The target is an HPt domain-containing protein from Gammaproteobacteria.

Target sequence: MFNNMKQLDTELLVGYIDNLGVDVVRQMLALYIEQSQIYLDDIAETVENENQSGWQEACHKMKGAAGSVGLSVVHQQLVQVEKSTDEWPRKREYLALLKHENQLSITTFETWLDSQ

Starting minibinder sequence: QREERDRDRERREMRAEMLPLLRRITRLIRELRRAVRKKGGNEKDVKKVRKEIDKALLEFMEAHADIEDIFEDEQ

The predicted pose of the binder on its target:
């Protein structure tokens, strides 16, 4: 099998369910969906303005949010690009990949949570 | 092997730092349930507690990055 990093840290999420309940985890997902779009819009703005400190700040915030809800692939992508000094066309490619993985991971989270 | 054990220790320490924030969220959820029952579902009180829960969850999410940075700075 190819790269097998799991999109979801299910051990973390099961821990949340056991301690807080499924309803709270569903609320966390709803908040992440809304907040991740805000962070992605902020990141996109820094690409348009070529703002390195803004890129790092917005990526940092999204990294924390993704890590806190167990989106392991999204989190790892942000770990890799947060402090990158690559050229802005390359950063635009990173943003496109990040948007794609974020949507896939949210869908996986929704499906996984519905089966709990 | 040393890298794996260090990473495992960091995960446990991270969870320990995040747990008090999760417990605060749990207490707020209990307050919400009490507010709904005790006041017959007063809409303003319920909305206020719901906003506090959303704020606490956002703080929890943002704290994760700050705590993670502490461990990364040791590298």
């Amino acid at each position: 099998m190819f790269n097998n990093m799991k999109q979801l840290d299910t051990e973390l999420l099961v821990g949340y369910i056991d301690n807080l309940g499924v309803d709270v985890v569903r609320q966390m997902l709803a908040l992440y969906i809304e907040q991740s779009q805000i962070y992605l819009d902020d990141i996109a703005e820094t690409v348009e303005n070529e703002n390195q400190s803004g890129w790092q700040e917005a990526c940092h915030k999204m990294k924390g949010a993704a890590g806190s809800v167990g989106l392991s692939v999204v989190h790892q992508q942000l770990v890799q690009v947060e402090k990158s000094t690559d050229e802005w066309p390359r950063k635009r490619e990173y943003l496109a990949l990040l948007k794609h993985e974020n949507q896939l991971s949210i869908t996986t989270f929704e499906t996984w949570l519905d089966s709990q | 092997q040393r890298e794996e054990r260090d990473r495992d220790r960091e995960r446990r320490e991270m969870r320990a730092e995040m747990l008090p924030l999760l417990r605060r969220i749990t207490r707020l959820i209990r307050e919400l349930r009490r507010a709904v029952r005790k006041k017959g579902g007063n809409e303003k009180d319920v909305k206020k507690v719901r906003k506090e829960i959303d704020k606490a969850l956002l703080e929890f999410m943002e704290a994760h990055a700050d705590i993670e940075d502490i461990f990364e700075d040791e590298q």

All structures and binding effects described here are predicted by computer, not measured in a laboratory.

## Design 1: position 69

Q: What does changing aspartate 69 to asparagine, in the binder's second helix, do?

A: It ranks lower than the starting design. The replacement removes a negative charge, but neither sequence docks reliably, so contacts cannot explain the drop.

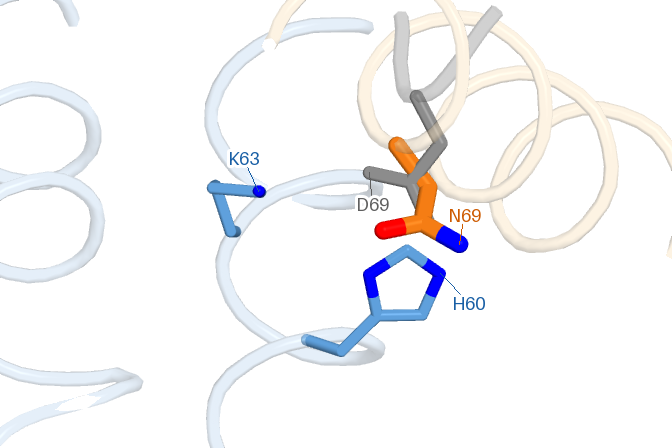
Aspartate 69 to asparagine near target His60 and Lys63, with the old side chain gray, the new orange and the target's residues blue. Dashes in these pictures mark polar contacts in a single prediction; the text follows the consensus of the predictions, so the two can differ.

## Design 2: position 57

Q: What about leucine 57 to threonine, in the same helix?

A: This comes out behind in the prediction. Threonine is smaller and more polar, but with the binder's placement still uncertain, the cause is unclear.

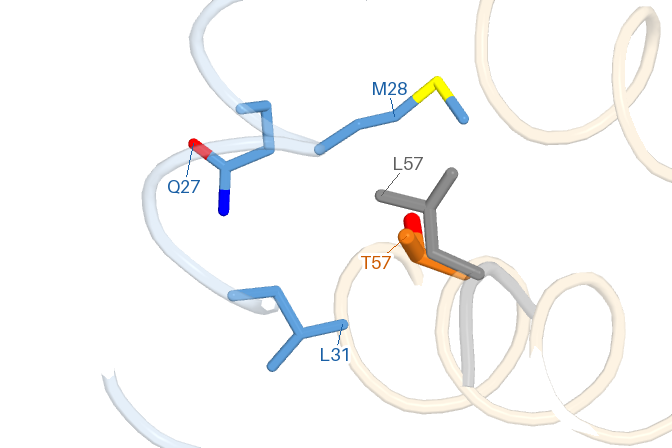
Leucine 57 to threonine, with target Gln27, Met28 and Leu31.

## Design 3: positions 60 and 68

Q: How do phenylalanine 60 to valine and glutamate 68 to phenylalanine fare together?

A: The pair ranks lower. The second helix loses one aromatic ring and gains another in place of a charge, with no dependable complex to interpret.

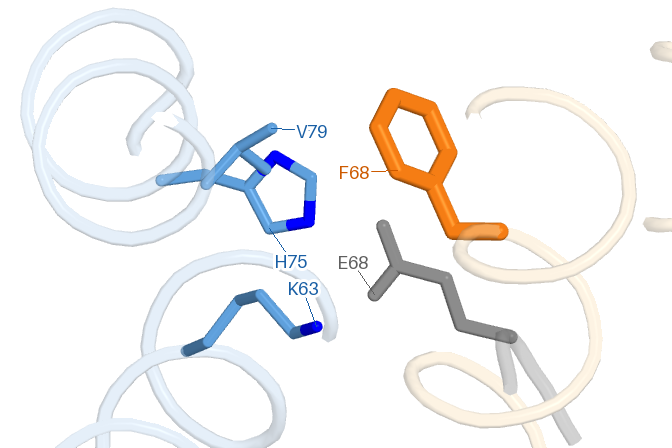
Glutamate 68 to phenylalanine, with target Lys63, His75 and Val79.

## Design 4: position 49

Q: What follows from valine 49 to glutamine, also in the second helix?

A: It is predicted to be advantageous, and becomes the best design so far. The binder now docks in a defined way. Its Gln49 has no consistent contact with the target, so the benefit may be indirect, perhaps because glutamine suits a helix better than branched valine.

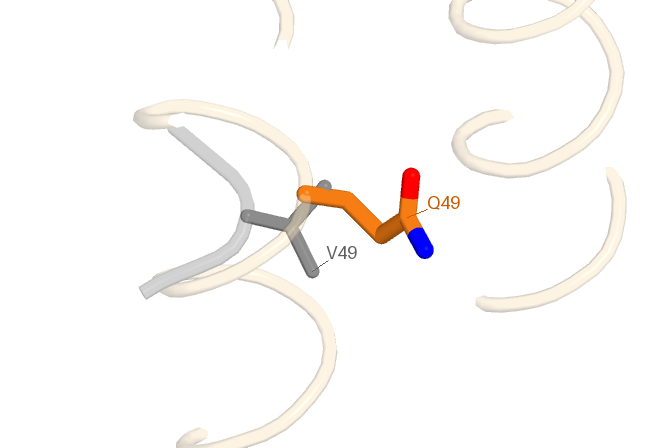
Valine 49 to glutamine, with no target residue near enough to draw.

## Design 5: positions 57 and 64

Q: With Gln49 in place, what do leucine 57 to threonine and histidine 64 to lysine do?

A: They rank far lower than the best design so far. Beforehand, binder Leu57 rests against target Gln27 and Met28, and binder His64 against target Gly64, Gly67 and Ser68. Afterward, docking is uncertain. A flat ring may suit those tiny residues better than a flexible, charged lysine, but neither replacement is isolated here.

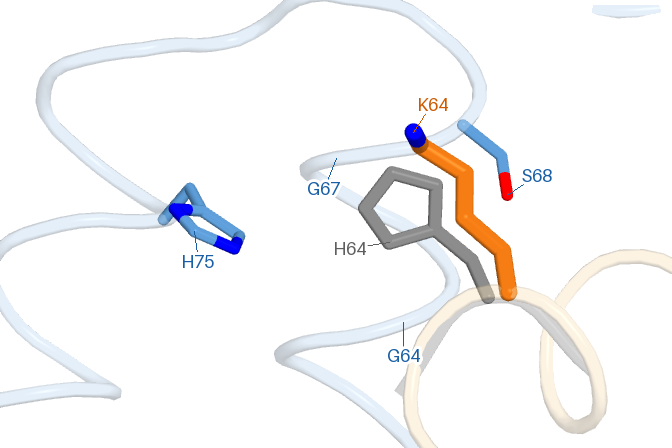
Histidine 64 to lysine, with target Gly64, Gly67, Ser68 and His75.

## Design 6: position 69

Q: How does aspartate 69 to asparagine fare in the Gln49 background?

A: It is inferior by the score. Binder Asp69 hydrogen-bonds to target His60 and forms a salt bridge with target Lys63, while asparagine leaves no reliable complex. That attraction probably outweighs repulsion from the target's nearby Glu82.

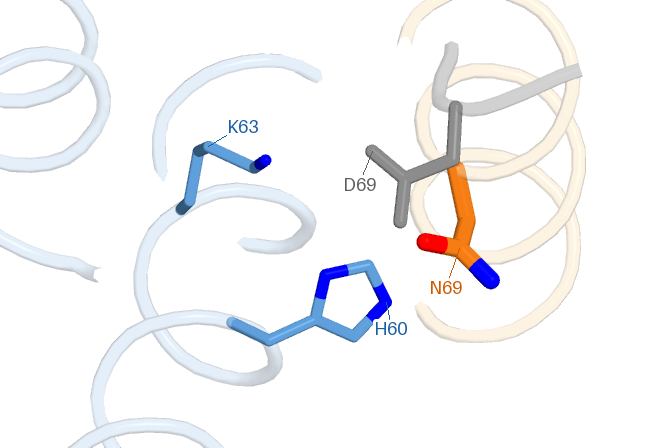
Aspartate 69 to asparagine, with target His60 and Lys63.

## Design 7: positions 33 and 54

Q: What if arginine 33 to glutamine, in the first helix, accompanies aspartate 54 to phenylalanine, in the second?

A: The combination comes out behind in the prediction. Binder Arg33 only grazes target Leu20, while binder Asp54 hydrogen-bonds to target Gln27. Phenylalanine cannot make that bond, which may be why the docking becomes uncertain, though either replacement could contribute.

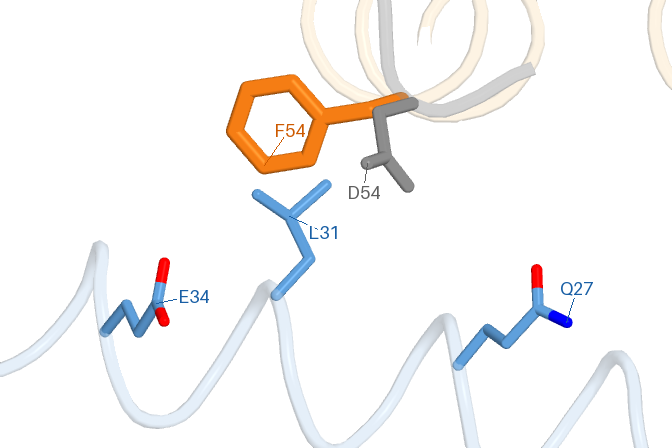
Aspartate 54 to phenylalanine, with target Gln27, Leu31 and Glu34.

## Design 8: positions 58 and 72

Q: How does the second helix take leucine 58 to lysine with glutamate 72 to aspartate?

A: This design ranks lower, and its placement is unreliable. Binder Leu58 lies against target Gln35, whereas binder Glu72 has no regular partner. Putting a charge at the packed position is the likelier cause, though it is not tested alone.

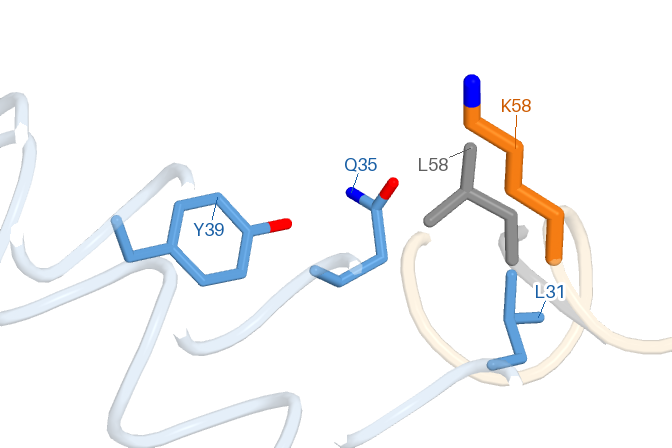
Leucine 58 to lysine, with target Leu31, Gln35 and Tyr39.

## Design 9: positions 36 and 54

Q: What about valine 36 to glutamine, in the first helix, with aspartate 54 to phenylalanine?

A: The pair is predicted to be damaging. Binder Val36 makes no lasting target contact, but Asp54's bond to target Gln27 is again removed, and the docking again becomes uncertain. Suspicion of Phe54 grows, without proof.

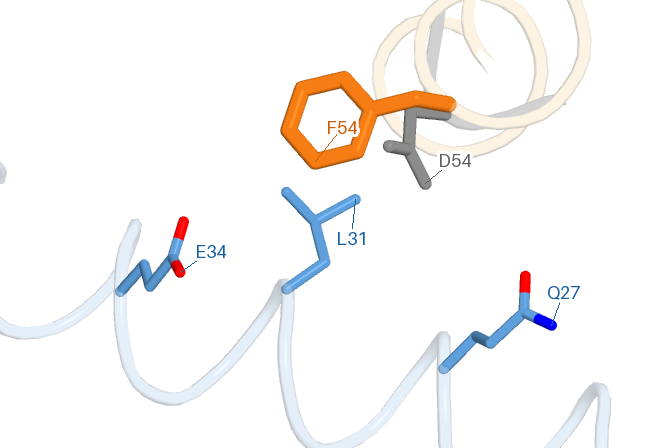
Aspartate 54 to phenylalanine, with target Gln27, Leu31 and Glu34.

## Design 10: position 61

Q: What does methionine 61 to arginine do in the second helix?

A: It ranks far lower. Binder Met61 nestles among target Met28, Leu31, Tyr32, Ala65 and Ser68. With arginine, no trustworthy complex emerges, probably because this largely hydrophobic pocket cannot accommodate a bulky, charged group.

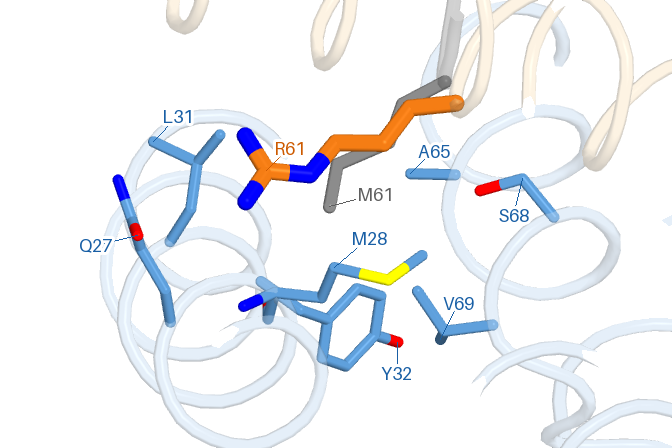
Methionine 61 to arginine, overlaid on the earlier design's pose, with target Met28, Leu31, Tyr32, Ala65 and Ser68.

## Design 11: positions 22 and 29

Q: How do leucine 22 to phenylalanine and isoleucine 29 to valine, both in the first helix, fare?

A: They come out far ahead in the prediction, giving a new best design so far. Binder Leu22 touches target Tyr16, and the larger Phe22 also reaches target Asn19 and Leu20. Binder Val29 keeps isoleucine's contact with target Val24 but not Leu20, and binder Phe60 leaves target Met28. The ring's broader coverage plausibly drives the gain, though the replacements arrive together.

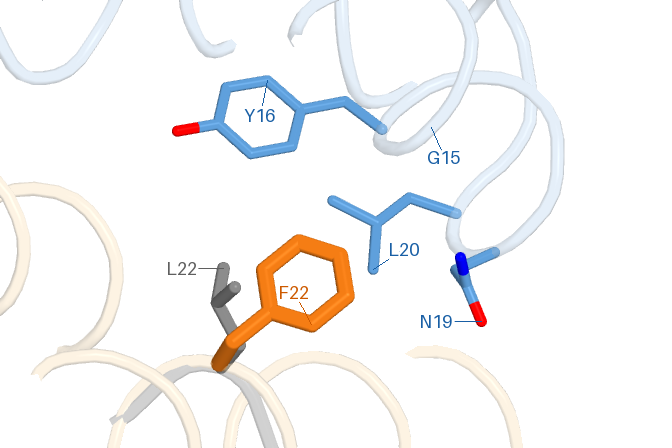
Leucine 22 to phenylalanine, with target Tyr16, Asn19 and Leu20.

## Design 12: position 72

Q: With Phe22 and Val29 carried forward, what does glutamate 72 to phenylalanine do?

A: It ranks lower. Near the binder's end, Glu72 brushes target Lys63, while Phe72 finds no stable partner. A weak charge attraction may have been traded for an exposed hydrophobic ring.

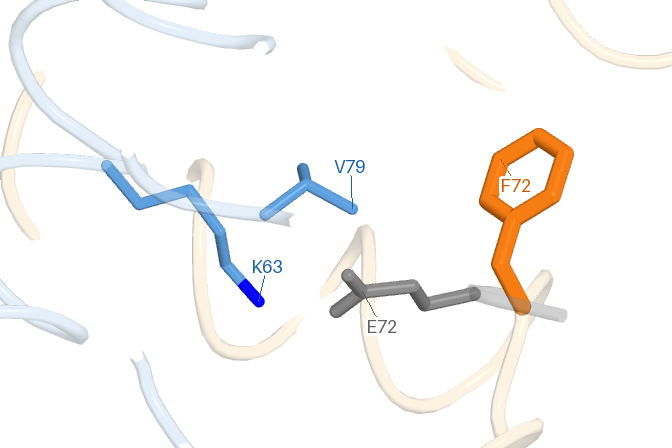
Glutamate 72 to phenylalanine, with target Lys63 and Val79.

## Design 13: positions 7 and 58

Q: What comes of arginine 7 to leucine, early in the first helix, plus leucine 58 to methionine?

A: The result is markedly inferior by the score. Binder position 7 loses a faint contact with target Gln76. Binder Met58 keeps target Gln35 and adds Leu31, but binder Met61 loses target Met28, and binder Ala65 loses target His60. Methionine may unsettle neighboring packing, although Leu7 could share the blame.

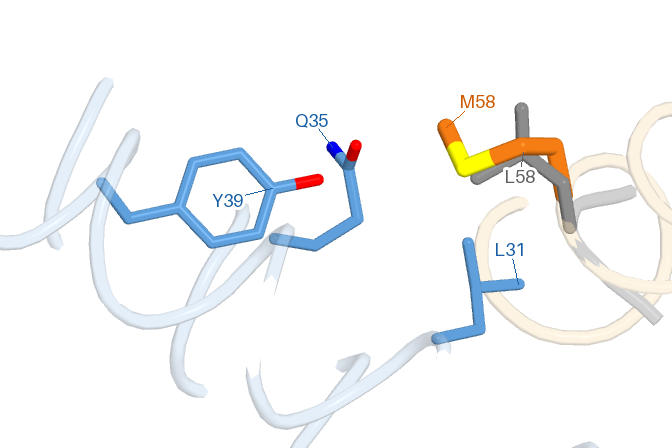
Leucine 58 to methionine, with target Leu31, Gln35 and Tyr39.

## Design 14: position 22

Q: What happens with phenylalanine 22 to asparagine?

A: It is predicted to be severely damaging. Where binder Phe22 covers target Tyr16, Asn19 and Leu20, the small, polar Asn22 only skims Tyr16. Elsewhere, binder Arg50 gains a backbone hydrogen bond with target Gln27, and binder Asp69 nears the like-charged target Glu82. This lone replacement suggests that hydrophobic bulk matters at position 22.

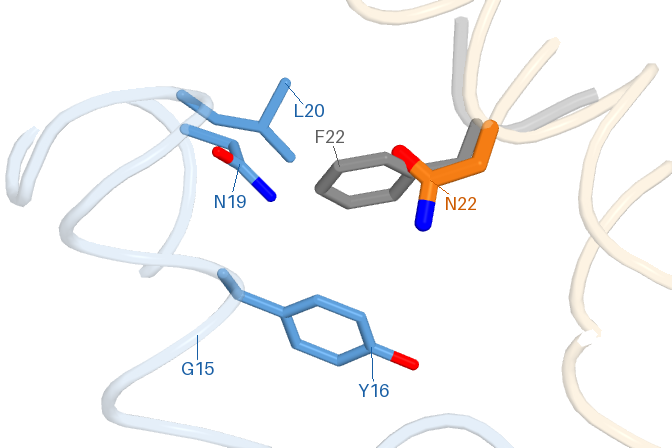
Phenylalanine 22 to asparagine, with target Tyr16, Asn19 and Leu20.

## Design 15: positions 36 and 65

Q: How do valine 36 to leucine and, in the second helix, alanine 65 to glycine fare?

A: They are predicted to be tolerated, ranking about level, and are not kept. Neither valine nor leucine at binder position 36 consistently reaches the target. Binder Ala65 sits against target His60, while glycine only brushes target His60 and Gly64, so alanine's methyl group seems dispensable in this pairing.

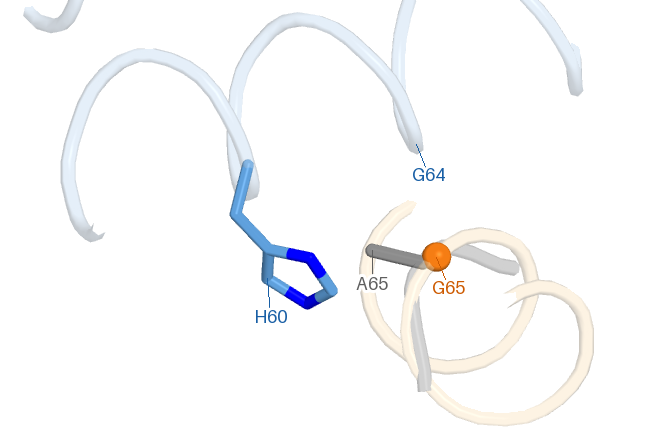
Alanine 65 to glycine, with target His60 and Gly64.

## Design 16: positions 36 and 57

Q: What about combining valine 36 to glutamine with leucine 57 to threonine?

A: This ranks far higher and becomes the best design so far. Binder Gln36 just reaches target Asp23, and binder Thr57 lies against target Met28 and Leu31 rather than leucine's Gln27 and Met28. Binder Arg50 gains a salt bridge to target Asp23 and a backbone hydrogen bond with Gln27. Binder Val29 picks up target Leu20, while binder Met61 loses target Met28.

The smaller threonine may let the helices settle differently. Yet both replacements appeared in lower-ranking designs, so their value probably depends on the surrounding sequence, and neither earns sole credit.

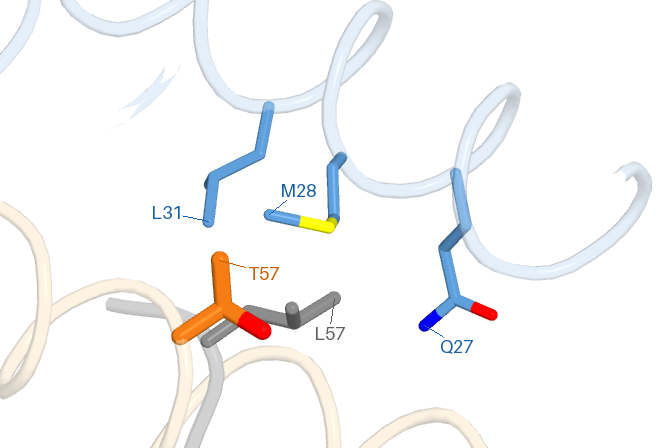
Leucine 57 to threonine, with target Gln27, Met28 and Leu31.

## Design 17: positions 33 and 68

Q: On that background, what do arginine 33 to glutamine and glutamate 68 to valine do?

A: They come out far behind in the prediction. Binder Arg33 by now hydrogen-bonds to the backbone of target Leu20 and pairs with target Asp23, and binder Glu68 hydrogen-bonds to target His75. The variant docks unreliably. Glutamine lacks the charge and valine cannot make the side-chain bond, so either loss could matter.

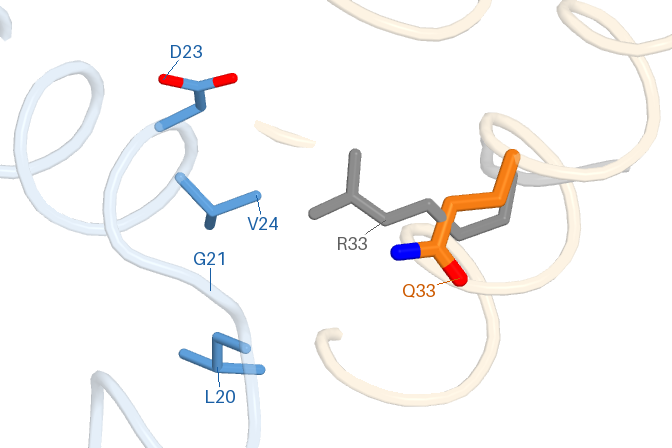
Arginine 33 to glutamine, with target Leu20, Gly21, Asp23 and Val24.

## What the target wants

Design 16 is the best overall, ranking far above the start with a confidently predicted interface. It carries Phe22, Val29, Gln36, Gln49 and Thr57.

Final sequence: QREERDRDRERREMRAEMLPLFRRITRLVRELRRAQRKKGGNEKDVKKQRKEIDKATLEFMEAHADIEDIFEDEQ

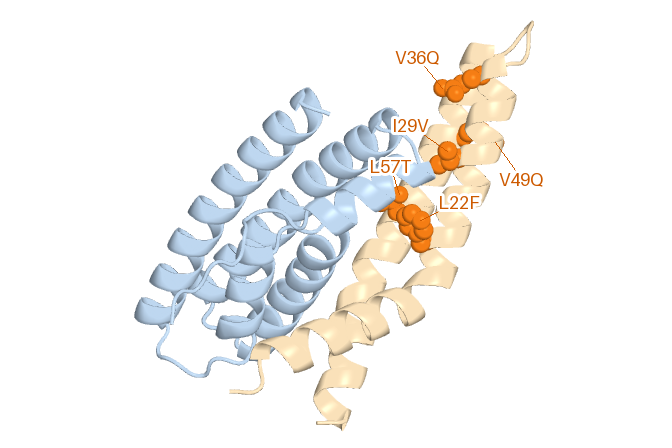
The final complex, with the target pale blue, the binder pale orange and side chains that differ from the start as orange spheres.

The predictions favor two hydrophobic anchors on the binder: a large ring at 22 against target Tyr16, Asn19 and Leu20, and methionine at 61 against target Leu31, Tyr32 and Ala65. Around them, binder Ile25, Thr26 and Val29 cover target Leu20, Phe60 meets target Tyr16 and Ser68, and Leu58 meets target Gln35. Binder His64 lies over the target's Gly64 and Gly67.

They also favor matched polar partners: binder Arg33 and Arg50 for target Asp23, Asp54 for target Gln27, Glu68 for target His75, and Asp69 for target His60 and Lys63. Glutamine at 49 seems to help indirectly, while Thr57 is favored only in the final context, alongside Gln36.

The predictions argue against a small polar residue at binder position 22, a positive charge at 61, neutralizing Asp69 and an aromatic ring at 72. Less certainly, since these came in pairs, they discourage phenylalanine at 54, lysine at 58 or 64, and removing the charges at 33 and 68.